Q: The target is a DUF6950 family protein from Klebsiella variicola.

Target sequence: MNNIYKIAEDVLSKPFIQGENDCNILALRVLDEVAGTEWVKVAKYKTLKAGYKQLKSLGYTYTIDIIKEYADEVTHTIDGDIWVDNEDNHTLALVMSDRLVRVNSEHDGFTLSHKNNKGTYYRIRK

Starting nanobody binder, numbered sequentially: DVQLQESGGGLVQAGGSLRLSCAASGSVSRLLLMGWWRQAPGKEREFVARINIIGFPSLADSVKGRFTISIDSAENTLALQMNRLKPEDTAVYYCFALRRRSYWGQGTQVTVSS

Modelled complex:
Amino acid sequence: MNNIYKIAEDVLSKPFIQGENDCNILALRVLDEVAGTEWVKVAKYKTLKAGYKQLKSLGYTYTIDIIKEYADEVTHTIDGDIWVDNEDNHTLALVMSDRLVRVNSEHDGFTLSHKNNKGTYYRIRK
Amino acid sequence: DVQLQESGGGLVQAGGSLRLSCAASGSVSRLLLMGWWRQAPGKEREFVARINIIGFPSLADSVKGRFTISIDSAENTLALQMNRLKPEDTAVYYCFALRRRSYWGQGTQVTVSS
């Protein structure tokens, strides 16, 4: 859990950059930390479109589909849980300090926002 | 480096079964997933099945209920059990492994006659 806090701080301190600091990279960093995987090292793309093509080439539709293989759906959240928007499964956030670390409205960085019931929460198994 | 060797392909009548195997060797620790892709004549290579490092399997919709993927982690051997085969399953089947990059086998031909 301490390393999840460091991931959140790092993401919040940097601009939004497709393929480097975007919501997919955020979610995969958390997955790698909790599950001991190296998914971030595979995610080599410079645009979101290229990232989606990479997902398809590996047999996935969304990044959350990777996360779900390692996770259980939860209703009571803890730090490190991953939120996905039910209406746009490309939109992901990290639960941290009872808030969501997610891309801001200007799409130039990340912000803390309130949790909501418009998405589903997943907890990665260790 | 990861080396992949497929086996088990061949000719079978529609409705029949085949079991493909893929032996993985080399730097096989910390593989993220292994799987099977296939390529029919004149078509792009397409996903068939994968299994991740913790044993979670996924299959393409076109083969769900007919194919089963499994891995023997002690032998680093991936298997694809193919039942109720159809002529449209005819393809070269490639073993696939992912670590930091993709590794592919040479492929094994599966031919399903009507």

A: Every structure and binding outcome here comes from computation, not measurement.

Q: The binder's Asn52 hydrogen-bonds to target Glu69, and its Phe56 rests against the same glutamate. Would p.Asn52Thr/p.Phe56Leu make the binder better?

A: Probably not; it looks far worse, with no reliable bound arrangement. Threonine may be too short to keep the hydrogen bond, though either swap could be responsible.

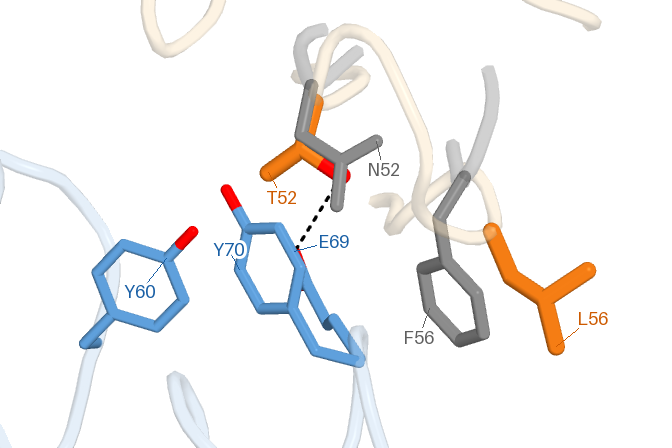
Swaps p.Asn52Thr/p.Phe56Leu, with old side chains gray and new ones orange, near target Tyr60, Glu69 and Tyr70 in blue. The close-ups each come from a single predicted structure, whose polar contacts are dashed; the text follows the consensus of the predictions, so the two can differ.

Q: Binder Ile53 grazes target Tyr70, while binder Leu98 nestles among target Trp39, Val42 and Leu58. Is binding better or worse after p.Ile53Val/p.Leu98Pro?

A: Far worse, the prediction says, and the binder's placement is uncertain. Proline may distort the CDR3 loop and uncover that hydrophobic patch.

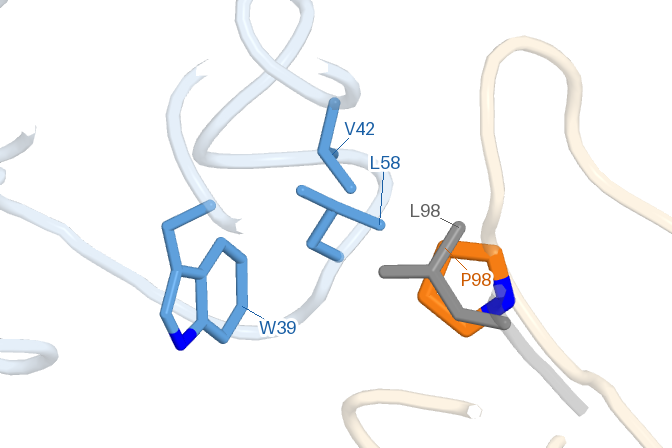
Swap p.Leu98Pro beside target Trp39, Val42 and Leu58.

Q: Binder Leu32 touches target Thr37, Glu38, Trp39 and Val42. Binder Arg50 hydrogen-bonds to the target's Gly59 backbone and Tyr60, leans on that tyrosine and forms a salt bridge with target Glu69. Is p.Leu32Ala/p.Arg50Pro better, worse or a tie?

A: Predicted to be much worse. No convincing complex emerges, plausibly because alanine sheds hydrophobic surface and proline cannot replace arginine's polar bonds.

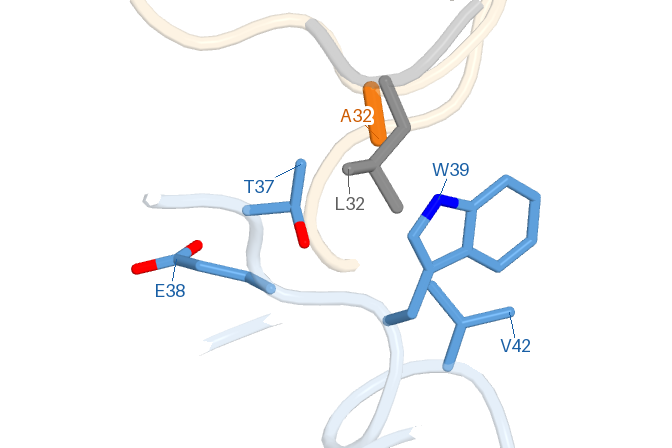
Swap p.Leu32Ala, overlaid on the earlier pose, with target Thr37, Glu38, Trp39 and Val42.

Q: Could p.Arg50Glu/p.Leu98Ile, changing the binder's partners for target Glu69 and the hydrophobic patch, give a tighter hold?

A: No, a far looser hold is expected, with no dependable contacts. Glutamate probably repels target Glu69, and isoleucine's different branching may fit the patch poorly.

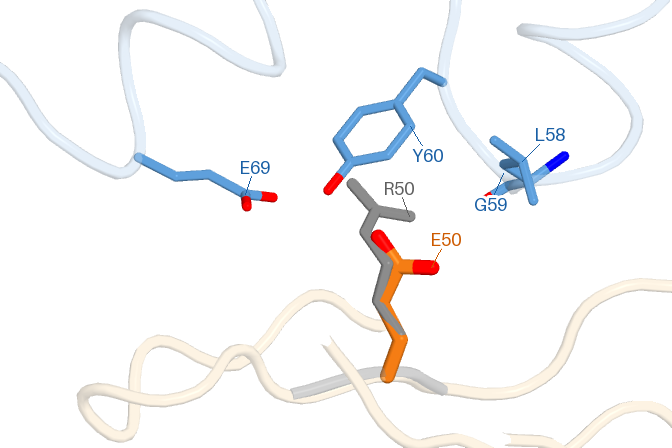
Swap p.Arg50Glu, placed on the earlier pose, near target Gly59, Tyr60 and Glu69.

Q: Binder Leu33 lies against target Trp39 and Tyr60, and binder Phe56 against target Glu69. Would p.Leu33Met/p.Phe56Ser help?

A: Probably not; it looks much worse. The docking is too uncertain to interpret, though flexible methionine and small, polar serine could each loosen the packing.

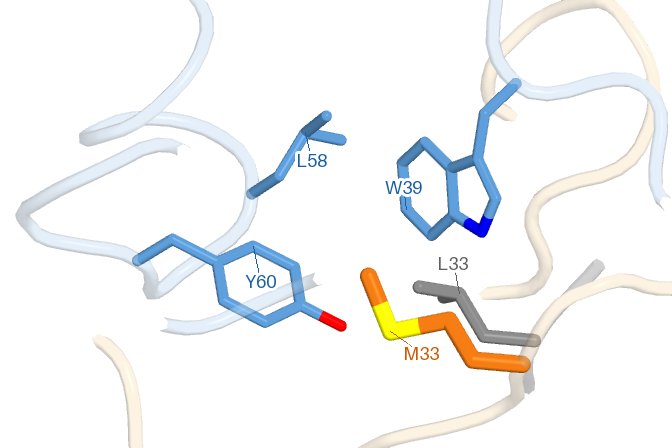
Swap p.Leu33Met with target Trp39, Leu58 and Tyr60.

Q: In the binder's CDR3, Arg99 brushes target Val42 and Arg100 presses against the similarly charged target Lys41. Better or worse after p.Arg99Asp/p.Arg100Gly?

A: Neither; predicted binding is similar. The new aspartate has no consistent partner, and the glycine only skims target Lys41 and Val42. Both arginines seem dispensable, but the starting sequence remains the working design.

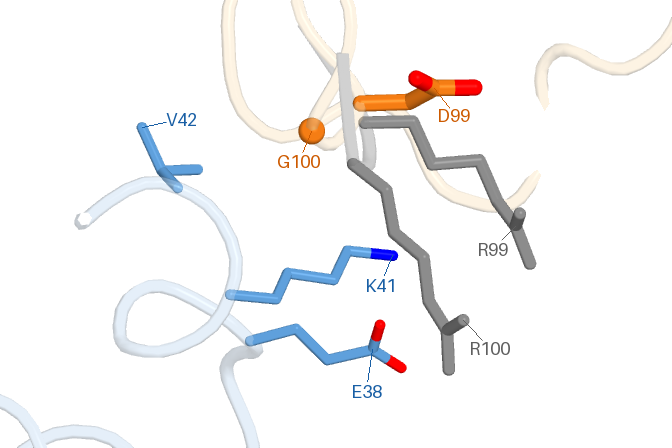
Swaps p.Arg99Asp/p.Arg100Gly near target Glu38, Lys41 and Val42.

Q: Binder Leu32 covers target Trp39 and its neighbours, and binder Asn52 bonds to target Glu69. How would you tag p.Leu32Gln/p.Asn52Tyr: better, worse or tie?

A: Worse by a wide predicted margin, without a settled binding position. Glutamine may be too polar for that surface, and tyrosine too large for asparagine's place.

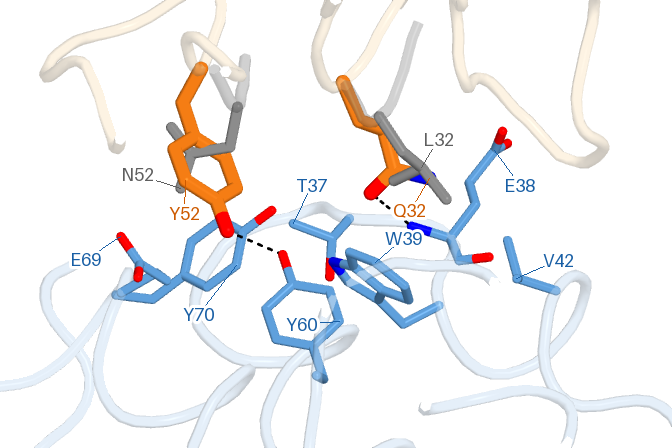
Swaps p.Leu32Gln/p.Asn52Tyr with target Trp39, Val42, Tyr60 and Glu69.

Q: The binder's Leu32 and Leu98 share target Trp39 and Val42. Could p.Leu32Ala/p.Leu98His tighten the hold?

A: No, the modelled hold is far looser, and no trustworthy complex appears. Shrinking one leucine and making the other polar probably leaves the patch poorly covered.

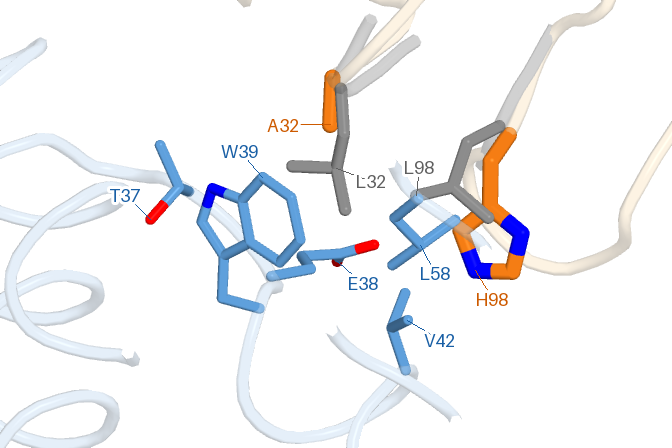
Swaps p.Leu32Ala/p.Leu98His, superimposed on the earlier pose, by target Trp39, Val42 and Leu58.

Q: Would p.Arg50Tyr/p.Leu98Trp improve things, putting aromatic rings at the salt bridge to target Glu69 and at the hydrophobic patch?

A: Probably not; it looks far worse, and the binder cannot be placed reliably. Tyrosine lacks the charge for a salt bridge, while tryptophan may overcrowd the patch.

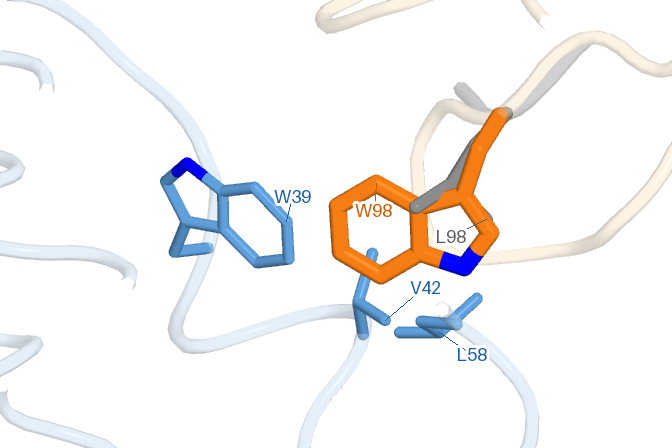
Swap p.Leu98Trp, laid over the earlier pose, against target Trp39, Val42 and Leu58.

Q: With binder Leu32 on target Trp39 and Val42, and binder Arg100 beside target Lys41, is p.Leu32Tyr/p.Arg100Trp better or worse?

A: Much worse, apparently. No clear interface is predicted to explain why, though the bulky rings may not fit.

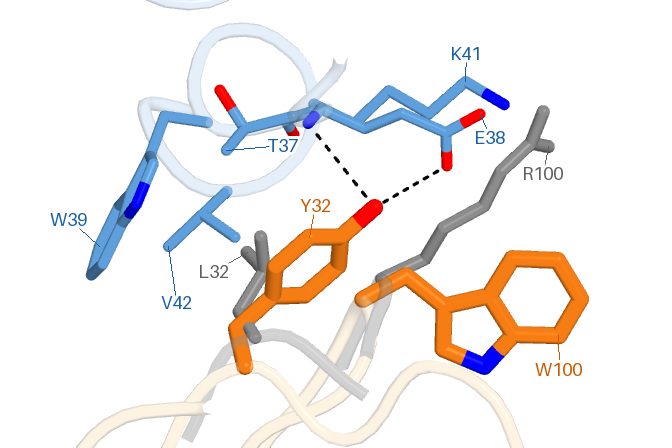
Swaps p.Leu32Tyr/p.Arg100Trp near target Glu38, Trp39, Lys41 and Val42.

Q: Binder Arg99 hardly reaches target Val42, and binder Ser102 has no regular contact. Better, worse or tie for p.Arg99Asp/p.Ser102Leu?

A: Better, by prediction, so both swaps enter the working design. Binder Leu102 now meets target Leu58, while binder Asp99 has no steady partner. The binder's Leu32 loses target Thr37 and Glu38, and its Trp37 loses target Leu58. The new leucine-to-leucine packing plausibly explains the gain, though neither swap appears alone.

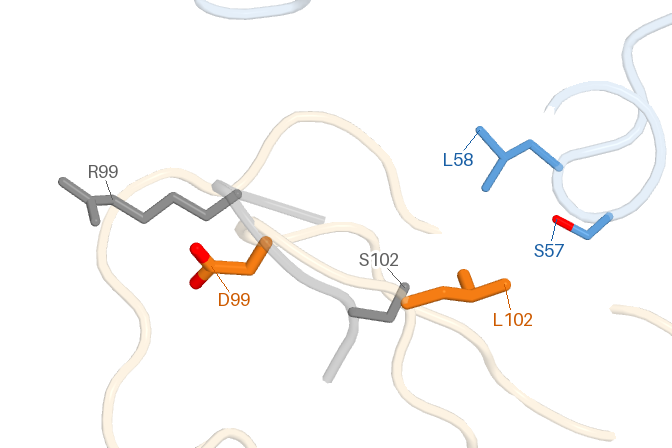
Swaps p.Arg99Asp/p.Ser102Leu with target Ser57 and Leu58.

Q: In this working design, Phe56 rests on target Glu69 and Arg100 just brushes target Val42. Could p.Phe56Val/p.Arg100Gly strengthen the hold?

A: No, the expected hold stays similar, and neither swap is kept. Valine and glycine preserve those respective contacts, suggesting that neither needs a large side chain.

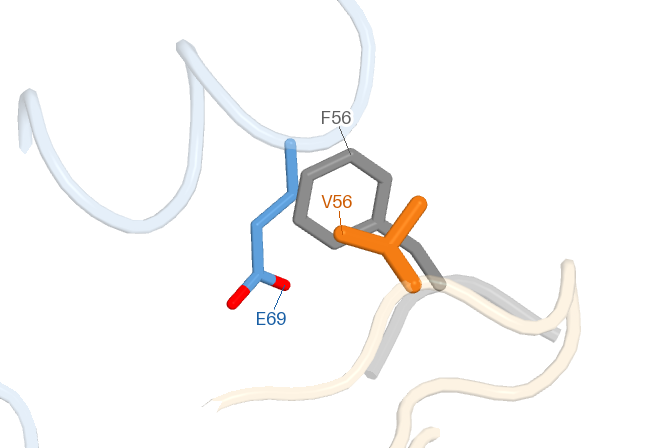
Swap p.Phe56Val beside target Glu69.

Q: Binder Arg50 still engages target Gly59, Tyr60 and Glu69, and binder Leu102 touches target Leu58. Would p.Arg50Tyr/p.Leu102Phe be an improvement?

A: Probably not; it looks far worse, with no credible docking. Losing arginine's bonds is the likely cause, so this step says little about phenylalanine.

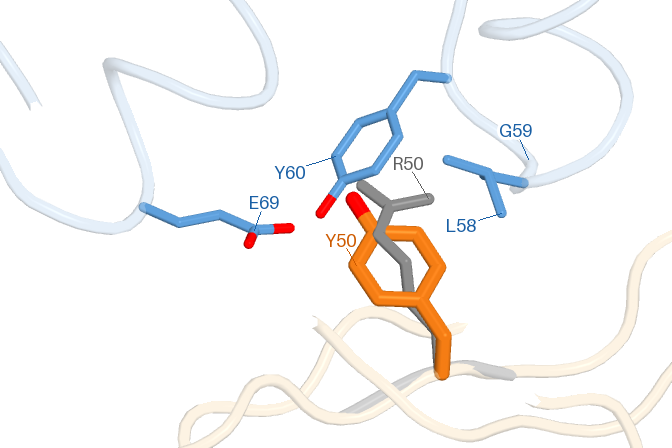
Swap p.Arg50Tyr, set onto the earlier pose, near target Gly59, Tyr60 and Glu69.

Q: The binder's Phe56 lies against target Glu69, which its Ser58 only grazes. Better or worse after p.Phe56Val/p.Ser58Gly?

A: Far better in the prediction, and both join the working design. Valine keeps the contact, glycine makes no lasting one, and binder Arg30 no longer sits near the like charge of target Lys41. These contacts hardly explain so large a gain. Since valine featured in a tie earlier, glycine may help CDR2 settle, alone or together with valine.

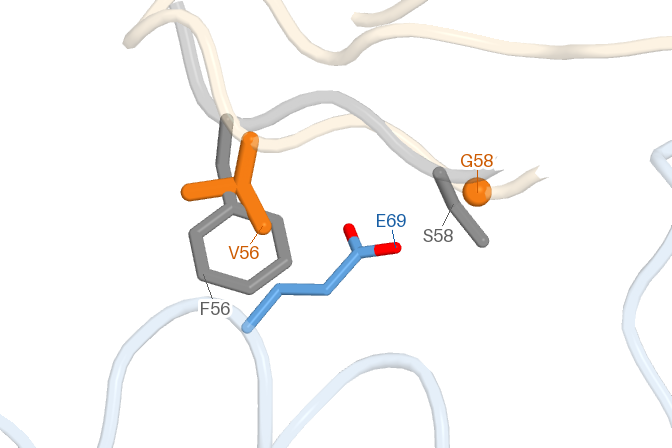
Swaps p.Phe56Val/p.Ser58Gly by target Glu69.

Q: Binder Leu32 now contacts target Trp39 and Val42, and binder Ile54 contacts target Tyr70. Which tag fits p.Leu32Tyr/p.Ile54Arg: better, worse or tie?

A: Worse, with a large computed drop. Tyrosine trades the hydrophobic partners for target Thr37 and Glu38, hydrogen-bonding to the latter. Binder Arg30 loses its packing on that glutamate, while binder Leu33 gains target Trp39. The new arginine keeps target Tyr70 and bonds to the backbone of target Arg125, but approaches its positive charge. Lost packing and repulsion probably outweigh the added hydrogen bonds.

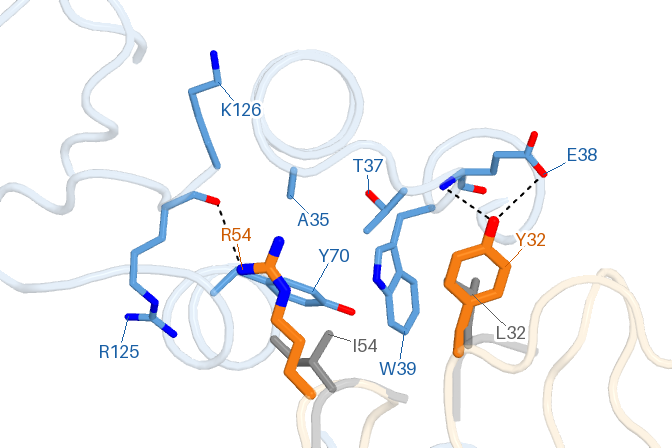
Swaps p.Leu32Tyr/p.Ile54Arg with target Thr37, Glu38, Tyr70 and Arg125.

Q: Binder Arg30 hydrogen-bonds to the target's Gly36 backbone and touches its Glu38; binder Leu33 sits on target Leu58 and Tyr60. Could p.Arg30Lys/p.Leu33Ser give a firmer grip?

A: No, a much weaker one is predicted. Lysine retains both contacts, but serine has no stable partner, and binder Trp37 loses a hydrogen bond to the target's Ser57 backbone. That points to the missing leucine, without proving it.

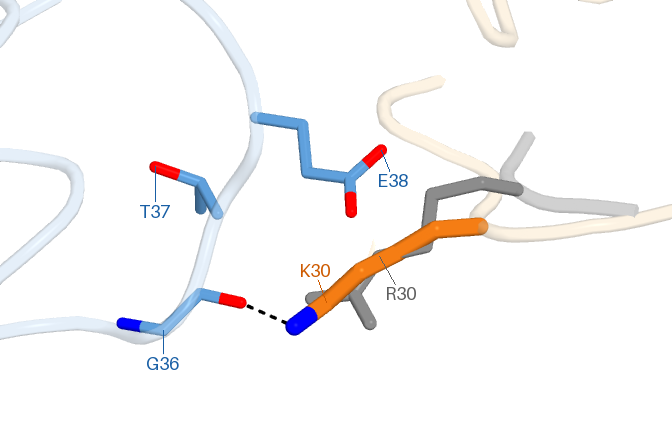
Swap p.Arg30Lys near target Gly36, Thr37 and Glu38.

Q: Binder Leu33 meets target Leu58 and Tyr60, while binder Arg100 now forms a salt bridge with target Glu38, near target Lys41. Would p.Leu33Gln/p.Arg100Lys make the binder better?

A: Probably not; it looks far worse, with no well-defined complex. Lysine conserves the charge, so polar glutamine at a hydrophobic contact seems the likelier problem.

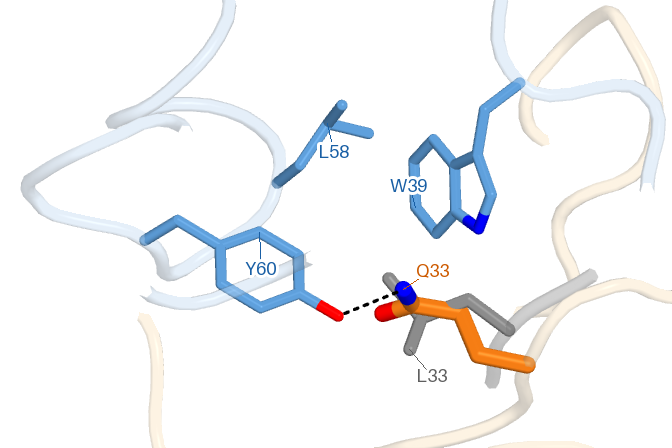
Swap p.Leu33Gln among target Trp39, Leu58 and Tyr60.

Q: Which design comes out best overall?

A: The one carrying p.Phe56Val/p.Ser58Gly/p.Arg99Asp/p.Ser102Leu, which has a confidently modelled interface and is predicted to bind far better than the start.

Its sequence: DVQLQESGGGLVQAGGSLRLSCAASGSVSRLLLMGWWRQAPGKEREFVARINIIGVPGLADSVKGRFTISIDSAENTLALQMNRLKPEDTAVYYCFALDRRLYWGQGTQVTVSS

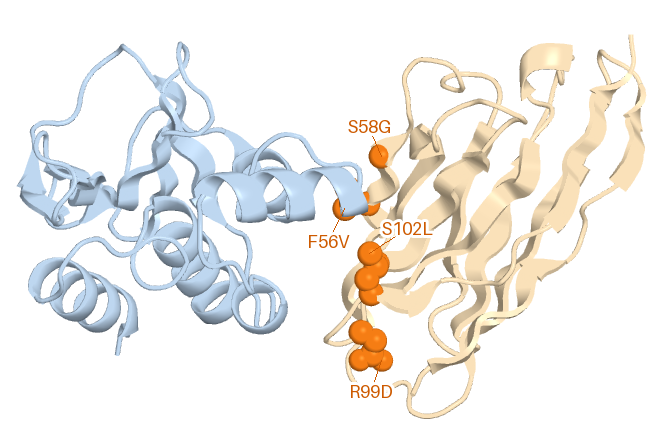
The whole final complex, with the target pale blue, the binder pale orange and side chains that differ from the start as orange spheres.

Q: What does this target want from a binder?

A: The predictions favor medium-sized hydrophobic side chains over target Trp39, Val42, Leu58 and Tyr60, supplied by the binder's Leu32, Leu33, Leu98 and Leu102, with help from its Phe96. They also favor a positive charge and hydrogen-bond donors around target Glu69, supplied by binder Arg50 and Asn52. Nearby, the small pair of binder Val56 and Gly58 does well, and uncharged binder Ile54 covers target Tyr70. Binder Arg30 and Trp37 add hydrogen bonds to the target's backbone, while binder positions 99 and 100 can do without arginine.

The predictions disfavor replacing binder Arg50 or Asn52, putting polar, tiny or bulky residues at binder positions 32, 33 and 98, and bringing positive charge toward target Arg125. Because every step pairs two swaps, each single-position preference remains an inference.